Student: What is the target, and where does the antibody sit?

Tutor: It is a gamma-glutamylcyclotransferase AIG2-like domain-containing protein from Hymenobacter, possibly just one domain of it. The site spans helices and strands rich in aromatic and aliphatic residues. All structures and binding changes here are computational predictions, not observations.

Student: The target sequence is: MLGHLQFRALSPDEQTAYVFIYGTYLAQRYELEYGINLYHLDTFFCEVWVCQVQSEVVRLRSFTSRQPLLPYAALVRLPAL

The starting antibody Fv, numbered sequentially along each chain, is: VH: QVQLVQSGAEVKKPGSSVKVSCKASGGTLSEYSVSWVRQAPGQGLEWMGSIVQDLGIINYAQKFQGRVTITADESTSTAYMELSSLRSEDTAVYYCARQLNKADIHWGQGTLVTVSS VL: DIQMTQSPSSVSASVGDRVTITCRASQGIYIALNWYQQKPGKAPKLLIYAASRLQSGVPSRFSGSGSGTDFTLTISSLQPEDFATYYCQQAFPGYTFGQGTKVEIK

The two are predicted to dock like this:
């Protein structure tokens, strides 16, 4: 499995394929006209942003921190619990 | 070697609820996605939802939103699926499956739930 | 929700035949497509993930192809143990299964 830096060095098309080969789907959220699918990739996360009108991937956003998980709040457990 | 052991078969009346358990033996549920999939007699597979306990993420299929509750207890390595307002069409075998990634998938043995008046 | 449509619903074939099963998604799902095999009374078994990648321990007579909306599972030379029902599953958002294709040996 690639580390986060190695993944970020891939082209957008390669990142998309990598996510679908190795990623585990976790959750979905919506923002404006986008459906956003969250995947887990061993040591990091990746959001796949999909235009709802054309059903096309328009952006990938990868991260290692938990801060970008906050928009999934209904799905995320509180730390102290 | 992990085994997922599910609770036994149940017979329920329409309008009641059922809670099926799925215990990991020889392993853990931590860090894993646990999914619930059902199959009515003579019918296909139907994904119901999943939980990633470590992250507190729960994802439900839209068809079951509002009727299904998926939980997990890390101390007992057990996941649960509760389906409420049962109807005859909910008669099915219910499976749990634990997945870390594409290469690491284990299935429970299935639990038959029969809904009859 | 993404709808997954399989065809044919069933196929009767002889040992050694080439069997092809198709799966169509109601919208583009890139390569986010899995294939499962299920025998009566057993849990499903993952055969193919990411449209074309064989799961460990799966015989090379199984192959998958496709991207976007149209996908194919092929068994190049049917064996007696391949008598089963086959399901496609999208993994783009959520996990929607096709209705299944039953492979029967003549």
């Amino acid at each position: 499995m690639l580390g986060h830096l190695q993944f970020r060095a891939l082209s957008p098309d390669e990142q998309t394929a990598y996510v679908f080969i190795y990623g585990t789907y976790l959750a979905q959220r919506y923002e404006l006209e986008y459906g956003i699918n969250l995947y887990h990739l061993d040591t990091f996360f990746c959001e796949v942003w999909v235009c709802q009108v054309q059903s096309e991937v328009v952006r990938l956003r990868s991260f290692t921190s938990r801060q970008p998980l906050l928009p999934y709040a209904a799905l995320v457990r509180l730390p102290a619990l | 070697q992990v085994q997922l052991v599910q609770s036994g078969a149940e017979v329920k009346k329409p309008g009641s609820s059922v809670k099926v358990s799925c215990k990991a033996s020889g392993g853990t549920l931590s860090e894993y996605s646990v999914s619930w999939v059902r199959q009515a007699p003579g019918q296909g597979l139907e994904w119901m939802g999943s939980i990633v306990q470590d992250l507190g993420i729960i994802n439900y299929a839209q068809k079951f939103q509002g009727r299904v509750t998926i939980t997990a207890d890390e101390s007992t390595s057990t996941a649960y699926m509760e389906l409420s307002s049962l109807r005859s069409e909910d008669t099915a075998v219910y499976y749990c499956a634990r997945q870390l990634n594409k290469a690491d998938i284990h299935w429970g043995q299935g639990t038959l739930v029969t809904v009859s008046s | 929700d993404i709808q997954m449509t399989q065809s044919p619903s069933s196929v009767s074939a002889s040992v050694g035949d080439r069997v092809t099963i198709t799966c169509r998604a109601s919208q583009g799902i890139y390569i986010a497509l899995n294939w499962y095999q299920q025998k009566p009374g057993k849990a499903p078994k993952l055969l193919i993930y990411a449209a074309s990648r064989l799961q460990s321990g799966v015989p090379s007579r199984f192959s998958g192809s496709g991207s976007g909306t149209d996908f194919t599972l092929t068994i190049s030379s049917l064996q007696p143990e391949d008598f089963a029902t086959y399901y496609c599953q999208q993994a783009f958002p959520g996990y929607t299964f096709g209705q299944g294709t039953k492979v029967e040996i003549k």

What happens with VL Ala91 to Leu? The alanine's backbone hydrogen-bonds to target Tyr39.

Tutor: It is predicted to impair binding severely. No reliable pose emerges, so crowding by the larger leucine is only a guess.

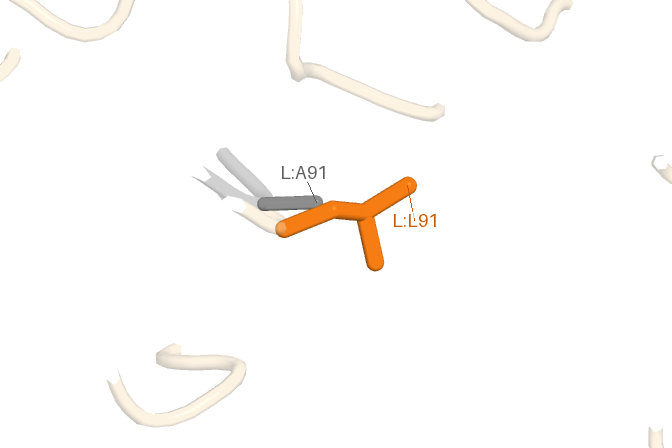
VL Ala91 to Leu, with the old side chain gray and the new orange; target residues, blue elsewhere, are too distant to appear. The close-ups each come from a single predicted structure, whose polar contacts are dashed; the discussion ignores those that don't recur across predictions.

Student: And VL Tyr95 to His, where the tyrosine rests against target Tyr25?

Tutor: A large predicted loss, with no dependable placement of the antibody. A smaller, more polar ring may be a poor substitute in this aromatic pairing.

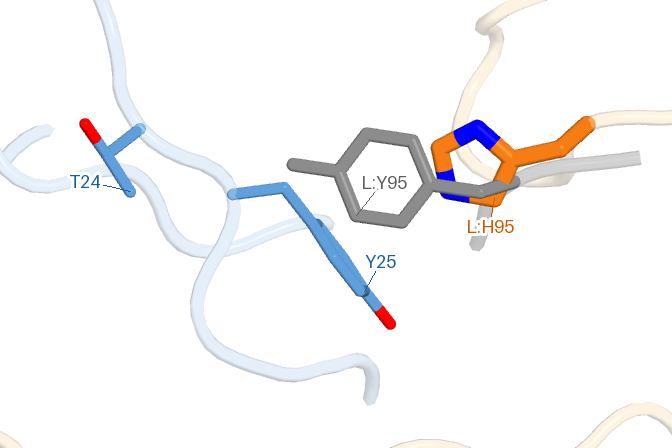
VL Tyr95 to His, with target Thr24 and Tyr25.

Student: VH Asn59 hydrogen-bonds to target Tyr25. What about Asn59 to Arg?

Tutor: The calculation strongly disfavors it and leaves the pose uncertain. Long, charged arginine probably cannot reproduce the short amide's bond.

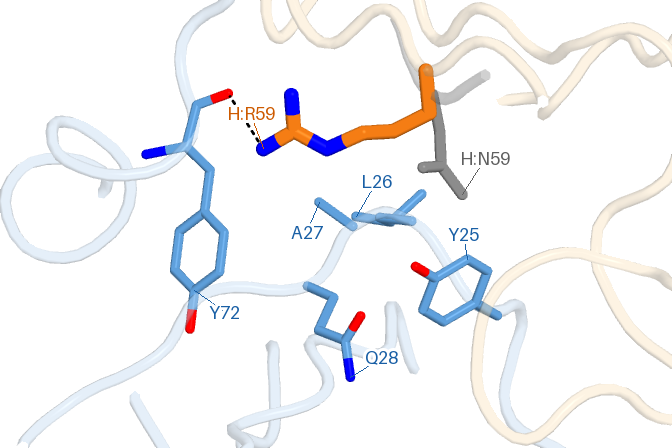
VH Asn59 to Arg, with target Tyr25, Leu26, Ala27, Gln28 and Tyr72.

Student: How does VL Gly94 to Asp fare? The glycine only grazes target Tyr25.

Tutor: The predicted loss is large, and there is no trustworthy structure to explain it. This CDR-L3 position may need a backbone shape that glycine adopts most easily.

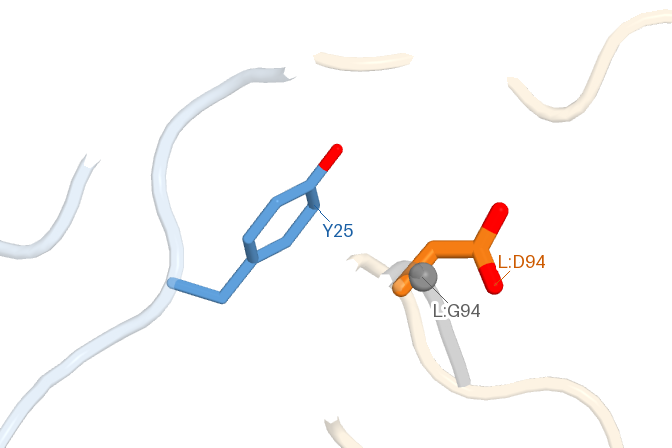
VL Gly94 to Asp, beside target Tyr25.

Student: VH Lys102, in CDR-H3, lightly touches target Phe20, Ile21 and Gly23. What does Lys102 to Pro do?

Tutor: It is predicted to improve binding, and this variant becomes the template, the design that further changes build on. Proline packs against target Ile21 and Tyr22, while VH Asn101 gains packing with target Tyr22 and a backbone hydrogen bond to target Thr24. The ring plausibly steadies the loop against the end of this helix.

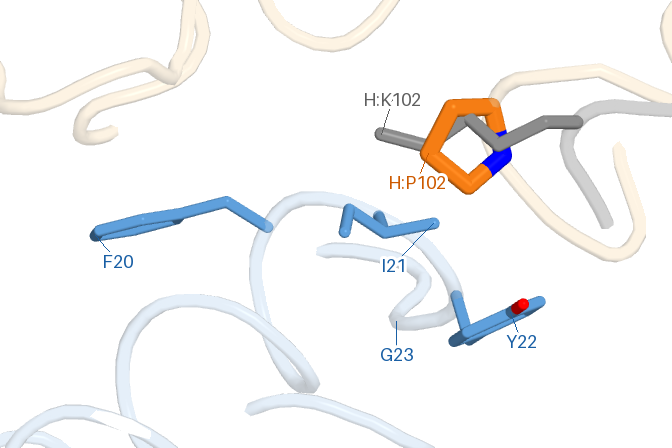
VH Lys102 to Pro, with target Phe20, Ile21, Tyr22 and Gly23.

Student: What of VL Pro93 to Ile? That proline lies against target Tyr25, Gln28 and Asn37.

Tutor: Predicted binding is about the same, so the template stays. Isoleucine only skims those residues, and the backbone bond from VL Ala91 to target Tyr39 disappears. These contacts seem dispensable.

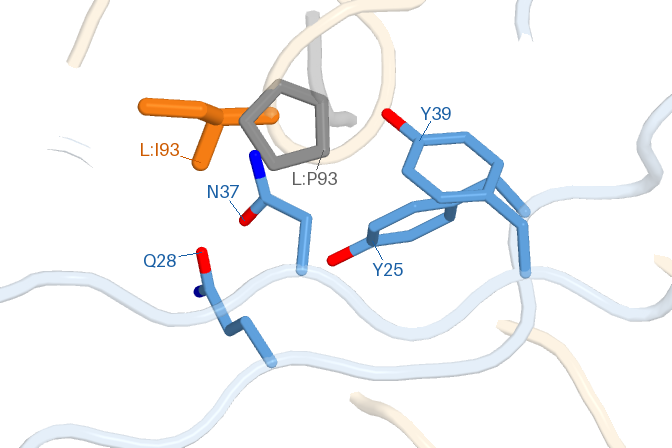
VL Pro93 to Ile, with target Tyr25, Gln28, Asn37 and Tyr39.

Student: VL Tyr49, in the framework, just reaches target Ile21. What about Tyr49 to Trp?

Tutor: That is heavily disfavored by the calculation, which finds no convincing pose. So faint a contact does not explain it, though the bulkier ring might disturb neighboring loops.

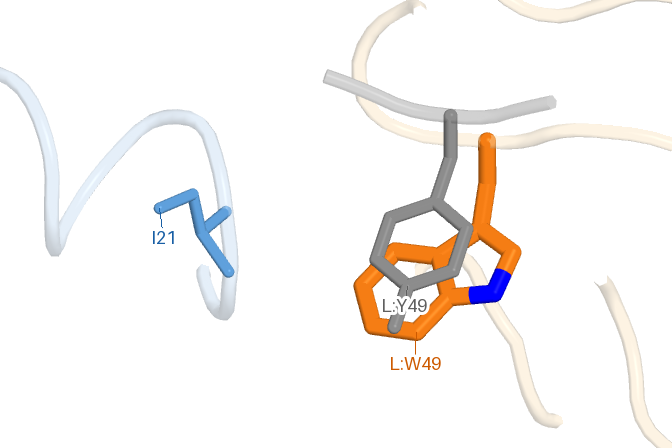
VL Tyr49 to Trp, beside target Ile21.

Student: And VL Phe92 to Gly? The ring nestles against target Phe20, Val50 and Val57.

Tutor: Predicted binding hardly moves, and the template keeps phenylalanine. Glycine merely brushes target Tyr25 and Tyr39. VH Ile57 leaves target Leu26, VL Gln27 stops packing against target Ser55, and VL Tyr30 loses its bond to the target Val57 backbone. The contacts do not explain why this costs so little.

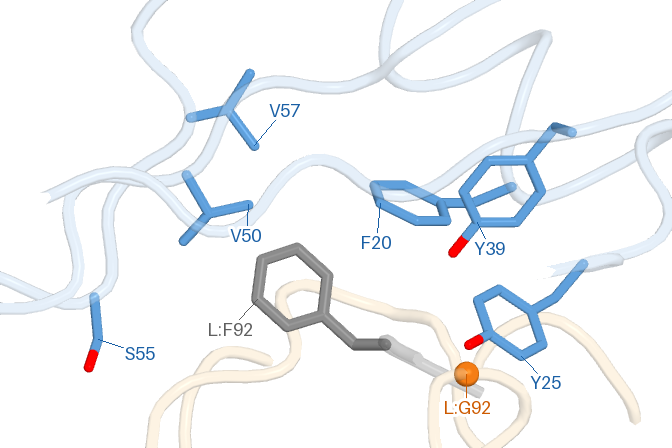
VL Phe92 to Gly, with target Phe20, Tyr25, Tyr39, Val50 and Val57.

Student: The template's VH Pro102 sits against target Ile21 and Tyr22. What follows from Pro102 to Leu?

Tutor: A large predicted loss. Leucine meets target Phe20 instead, and VH Val52 picks up target Leu26. However, VH Asn59 loses its bond to target Tyr25, and VL Tyr30 loses both its bond and its packing with target Val57. This suggests that proline's shape, more than hydrophobicity alone, keeps the antibody seated.

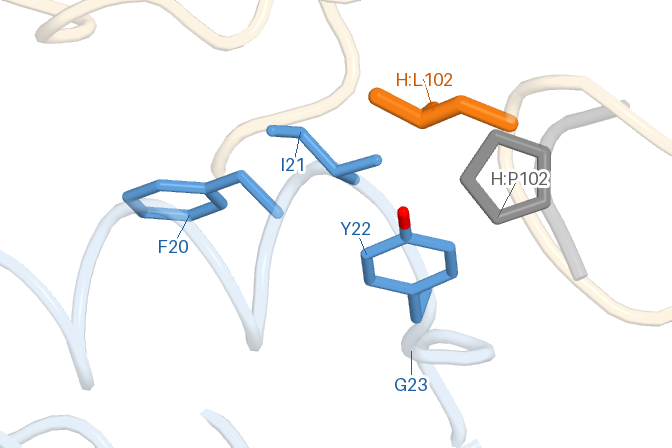
VH Pro102 to Leu, with target Phe20, Ile21, Tyr22 and Gly23.

Student: What about VL Pro93 to Ala, at the proline packed against target Tyr25, Gln28 and Asn37?

Tutor: The calculation favors it, and it joins the template. Alanine touches those residues and target Tyr39 only lightly, but VL Gly94 gains a backbone hydrogen bond to target Tyr25. Lost are the VL Ala91 bond to target Tyr39 and the packing of VH Asn101 with target Tyr22 and VL Gln27 with target Ser55. Since isoleucine brings no gain, removing proline may help the loop settle only when the replacement is small.

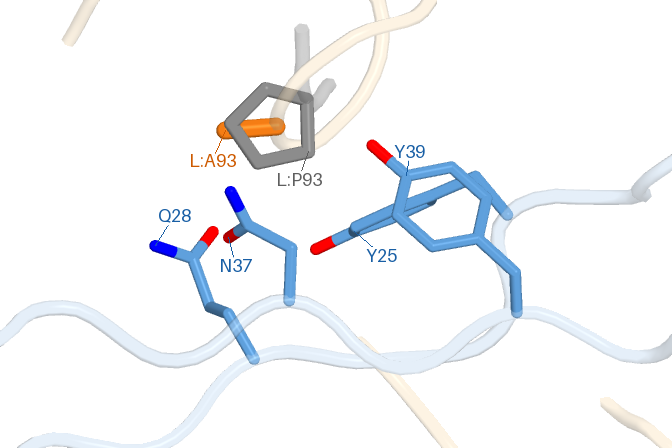
VL Pro93 to Ala, with target Tyr25, Gln28, Asn37 and Tyr39.

Student: VH Ile105 has no lasting contact with the target. Does Ile105 to Val matter?

Tutor: The prediction is essentially unchanged, so isoleucine stays. Valine also makes no consistent contact, which probably explains the tolerance, although a backbone bond appears between VH Gly56 and target Arg77.

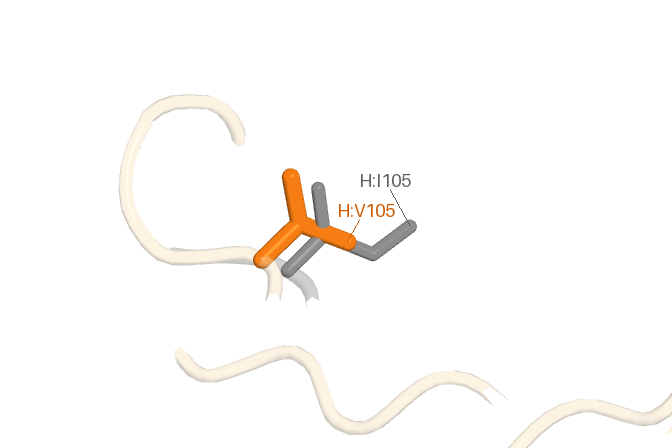
VH Ile105 to Val, with no target residue near enough to draw.

Student: VL Tyr30 packs against target Thr16, Phe20 and Val57, and bonds to that valine's backbone. How about Tyr30 to Arg?

Tutor: The calculation rates the two about equally, and tyrosine remains. Arginine keeps the packing and trades the hydrogen bond for a salt bridge with target Asp13, apparently an even exchange.

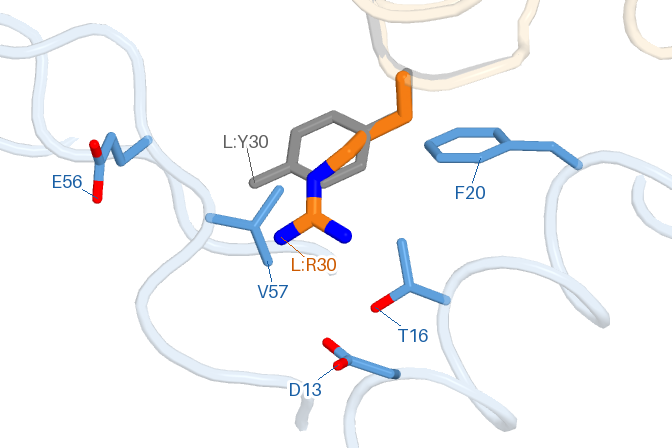
VL Tyr30 to Arg, with target Asp13, Thr16, Phe20 and Val57.

Student: And VL Gln27 to Asn, where the glutamine now only brushes target Ser55?

Tutor: It is predicted to be neutral and is not kept. Asparagine brushes the same serine, as might suit a tolerant edge position. Elsewhere, VL Tyr95 gains a bond to the target Tyr25 backbone, while packing lapses between VH Asn59 and target Ala27, and between VL Phe92 and target Val57.

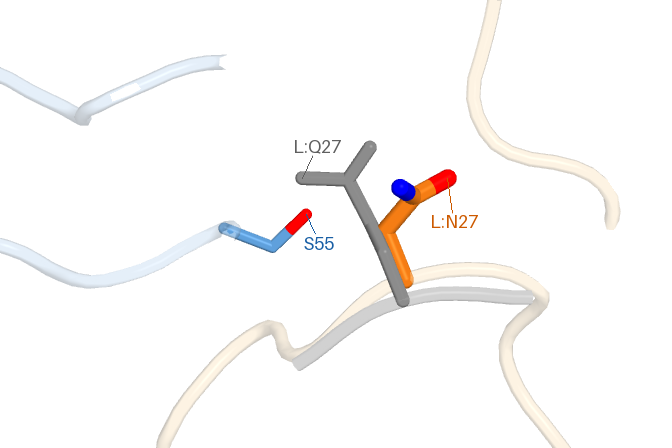
VL Gln27 to Asn, beside target Ser55.

Student: VH Ser33, in CDR-H1, makes glancing contact with target Thr24 and Tyr25. What does Ser33 to Leu give?

Tutor: A predicted gain, carried into the template. Leucine packs against target Thr24, and VL Tyr95 bonds to the target Tyr25 backbone, though VH Pro102 eases off target Ile21 and VL Phe92 off target Val57. The larger nonpolar side chain likely fills space that serine leaves open.

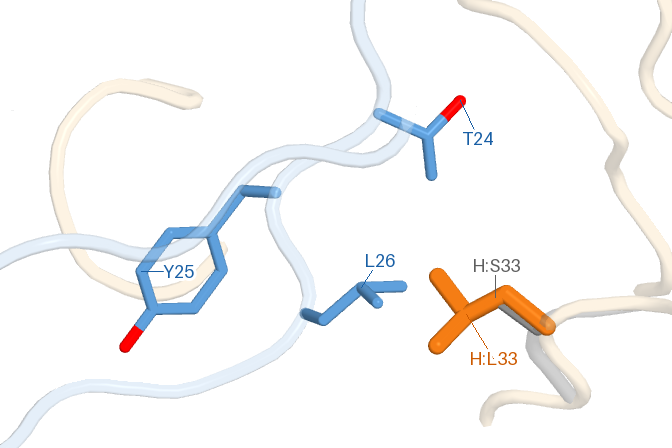
VH Ser33 to Leu, with target Thr24, Tyr25 and Leu26.

Student: In this template VL Gly94 has only slight contact with target Tyr25. What about Gly94 to Trp?

Tutor: The change is predicted to impair binding, so glycine stays. Tryptophan makes a backbone bond to target Tyr25 and both bonds and packs with target Gln28, but VH Asn59 loses its bond to target Tyr25. Taken with aspartate, this suggests that a side chain here upsets the fit around that tyrosine.

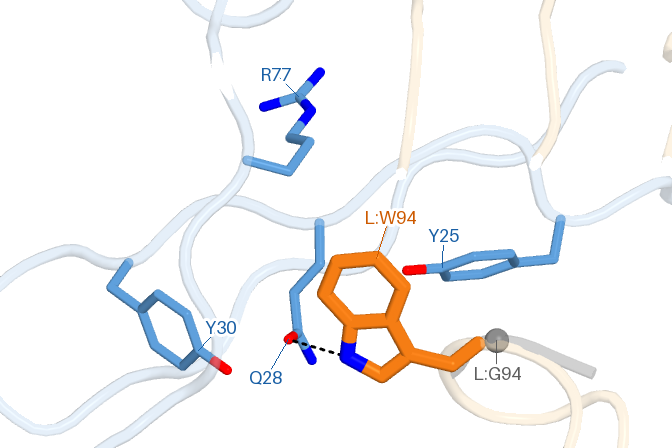
VL Gly94 to Trp, with target Tyr25, Gln28, Tyr30 and Arg77.

Student: Which design is best overall?

Tutor: The one combining VH Ser33 to Leu, VH Lys102 to Pro and VL Pro93 to Ala, a large predicted gain over the start with a confidently modelled interface. Its sequence is: VH: QVQLVQSGAEVKKPGSSVKVSCKASGGTLSEYLVSWVRQAPGQGLEWMGSIVQDLGIINYAQKFQGRVTITADESTSTAYMELSSLRSEDTAVYYCARQLNPADIHWGQGTLVTVSS VL: DIQMTQSPSSVSASVGDRVTITCRASQGIYIALNWYQQKPGKAPKLLIYAASRLQSGVPSRFSGSGSGTDFTLTISSLQPEDFATYYCQQAFAGYTFGQGTKVEIK

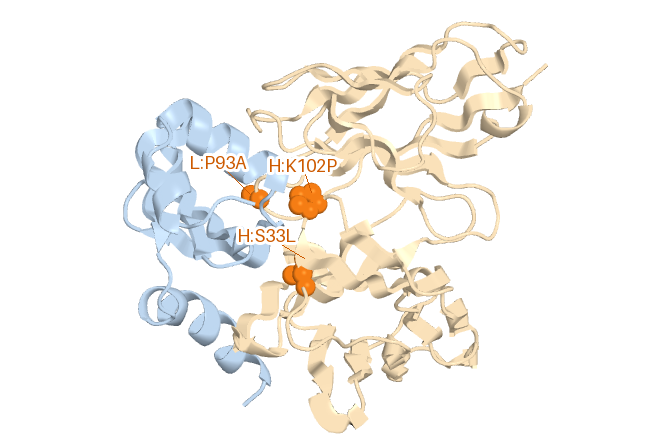
The final complex, with the target pale blue, the antibody pale orange and the changed side chains as orange spheres.

Student: So what does this target want from a binder?

Tutor: The predictions favor a close fit around the target strand at Thr24 and Tyr25. The threonine takes nonpolar packing from VH Leu33 and a backbone bond from VH Leu100. The tyrosine takes a short amide, VH Asn59, and an aromatic ring, VL Tyr95. Nearby, rigid VH Pro102 meets target Tyr22 and Gly23, while CDR-L3 does best with small residues, Ala93 and Gly94.

Target Phe20 and Ile21 form a hydrophobic patch covered by VL Tyr30, Ile31, Ala32, Ala50, Arg53 and Phe92. There is some latitude here, since arginine at VL 30 and glycine at VL 92 are each tolerated.

The calculation argues against added bulk at VL 49, 91 and 94, histidine at VL 95, arginine at VH 59 and leucine at VH 102. New contacts appear to be a poor trade when they cost the bond between VH Asn59 and target Tyr25.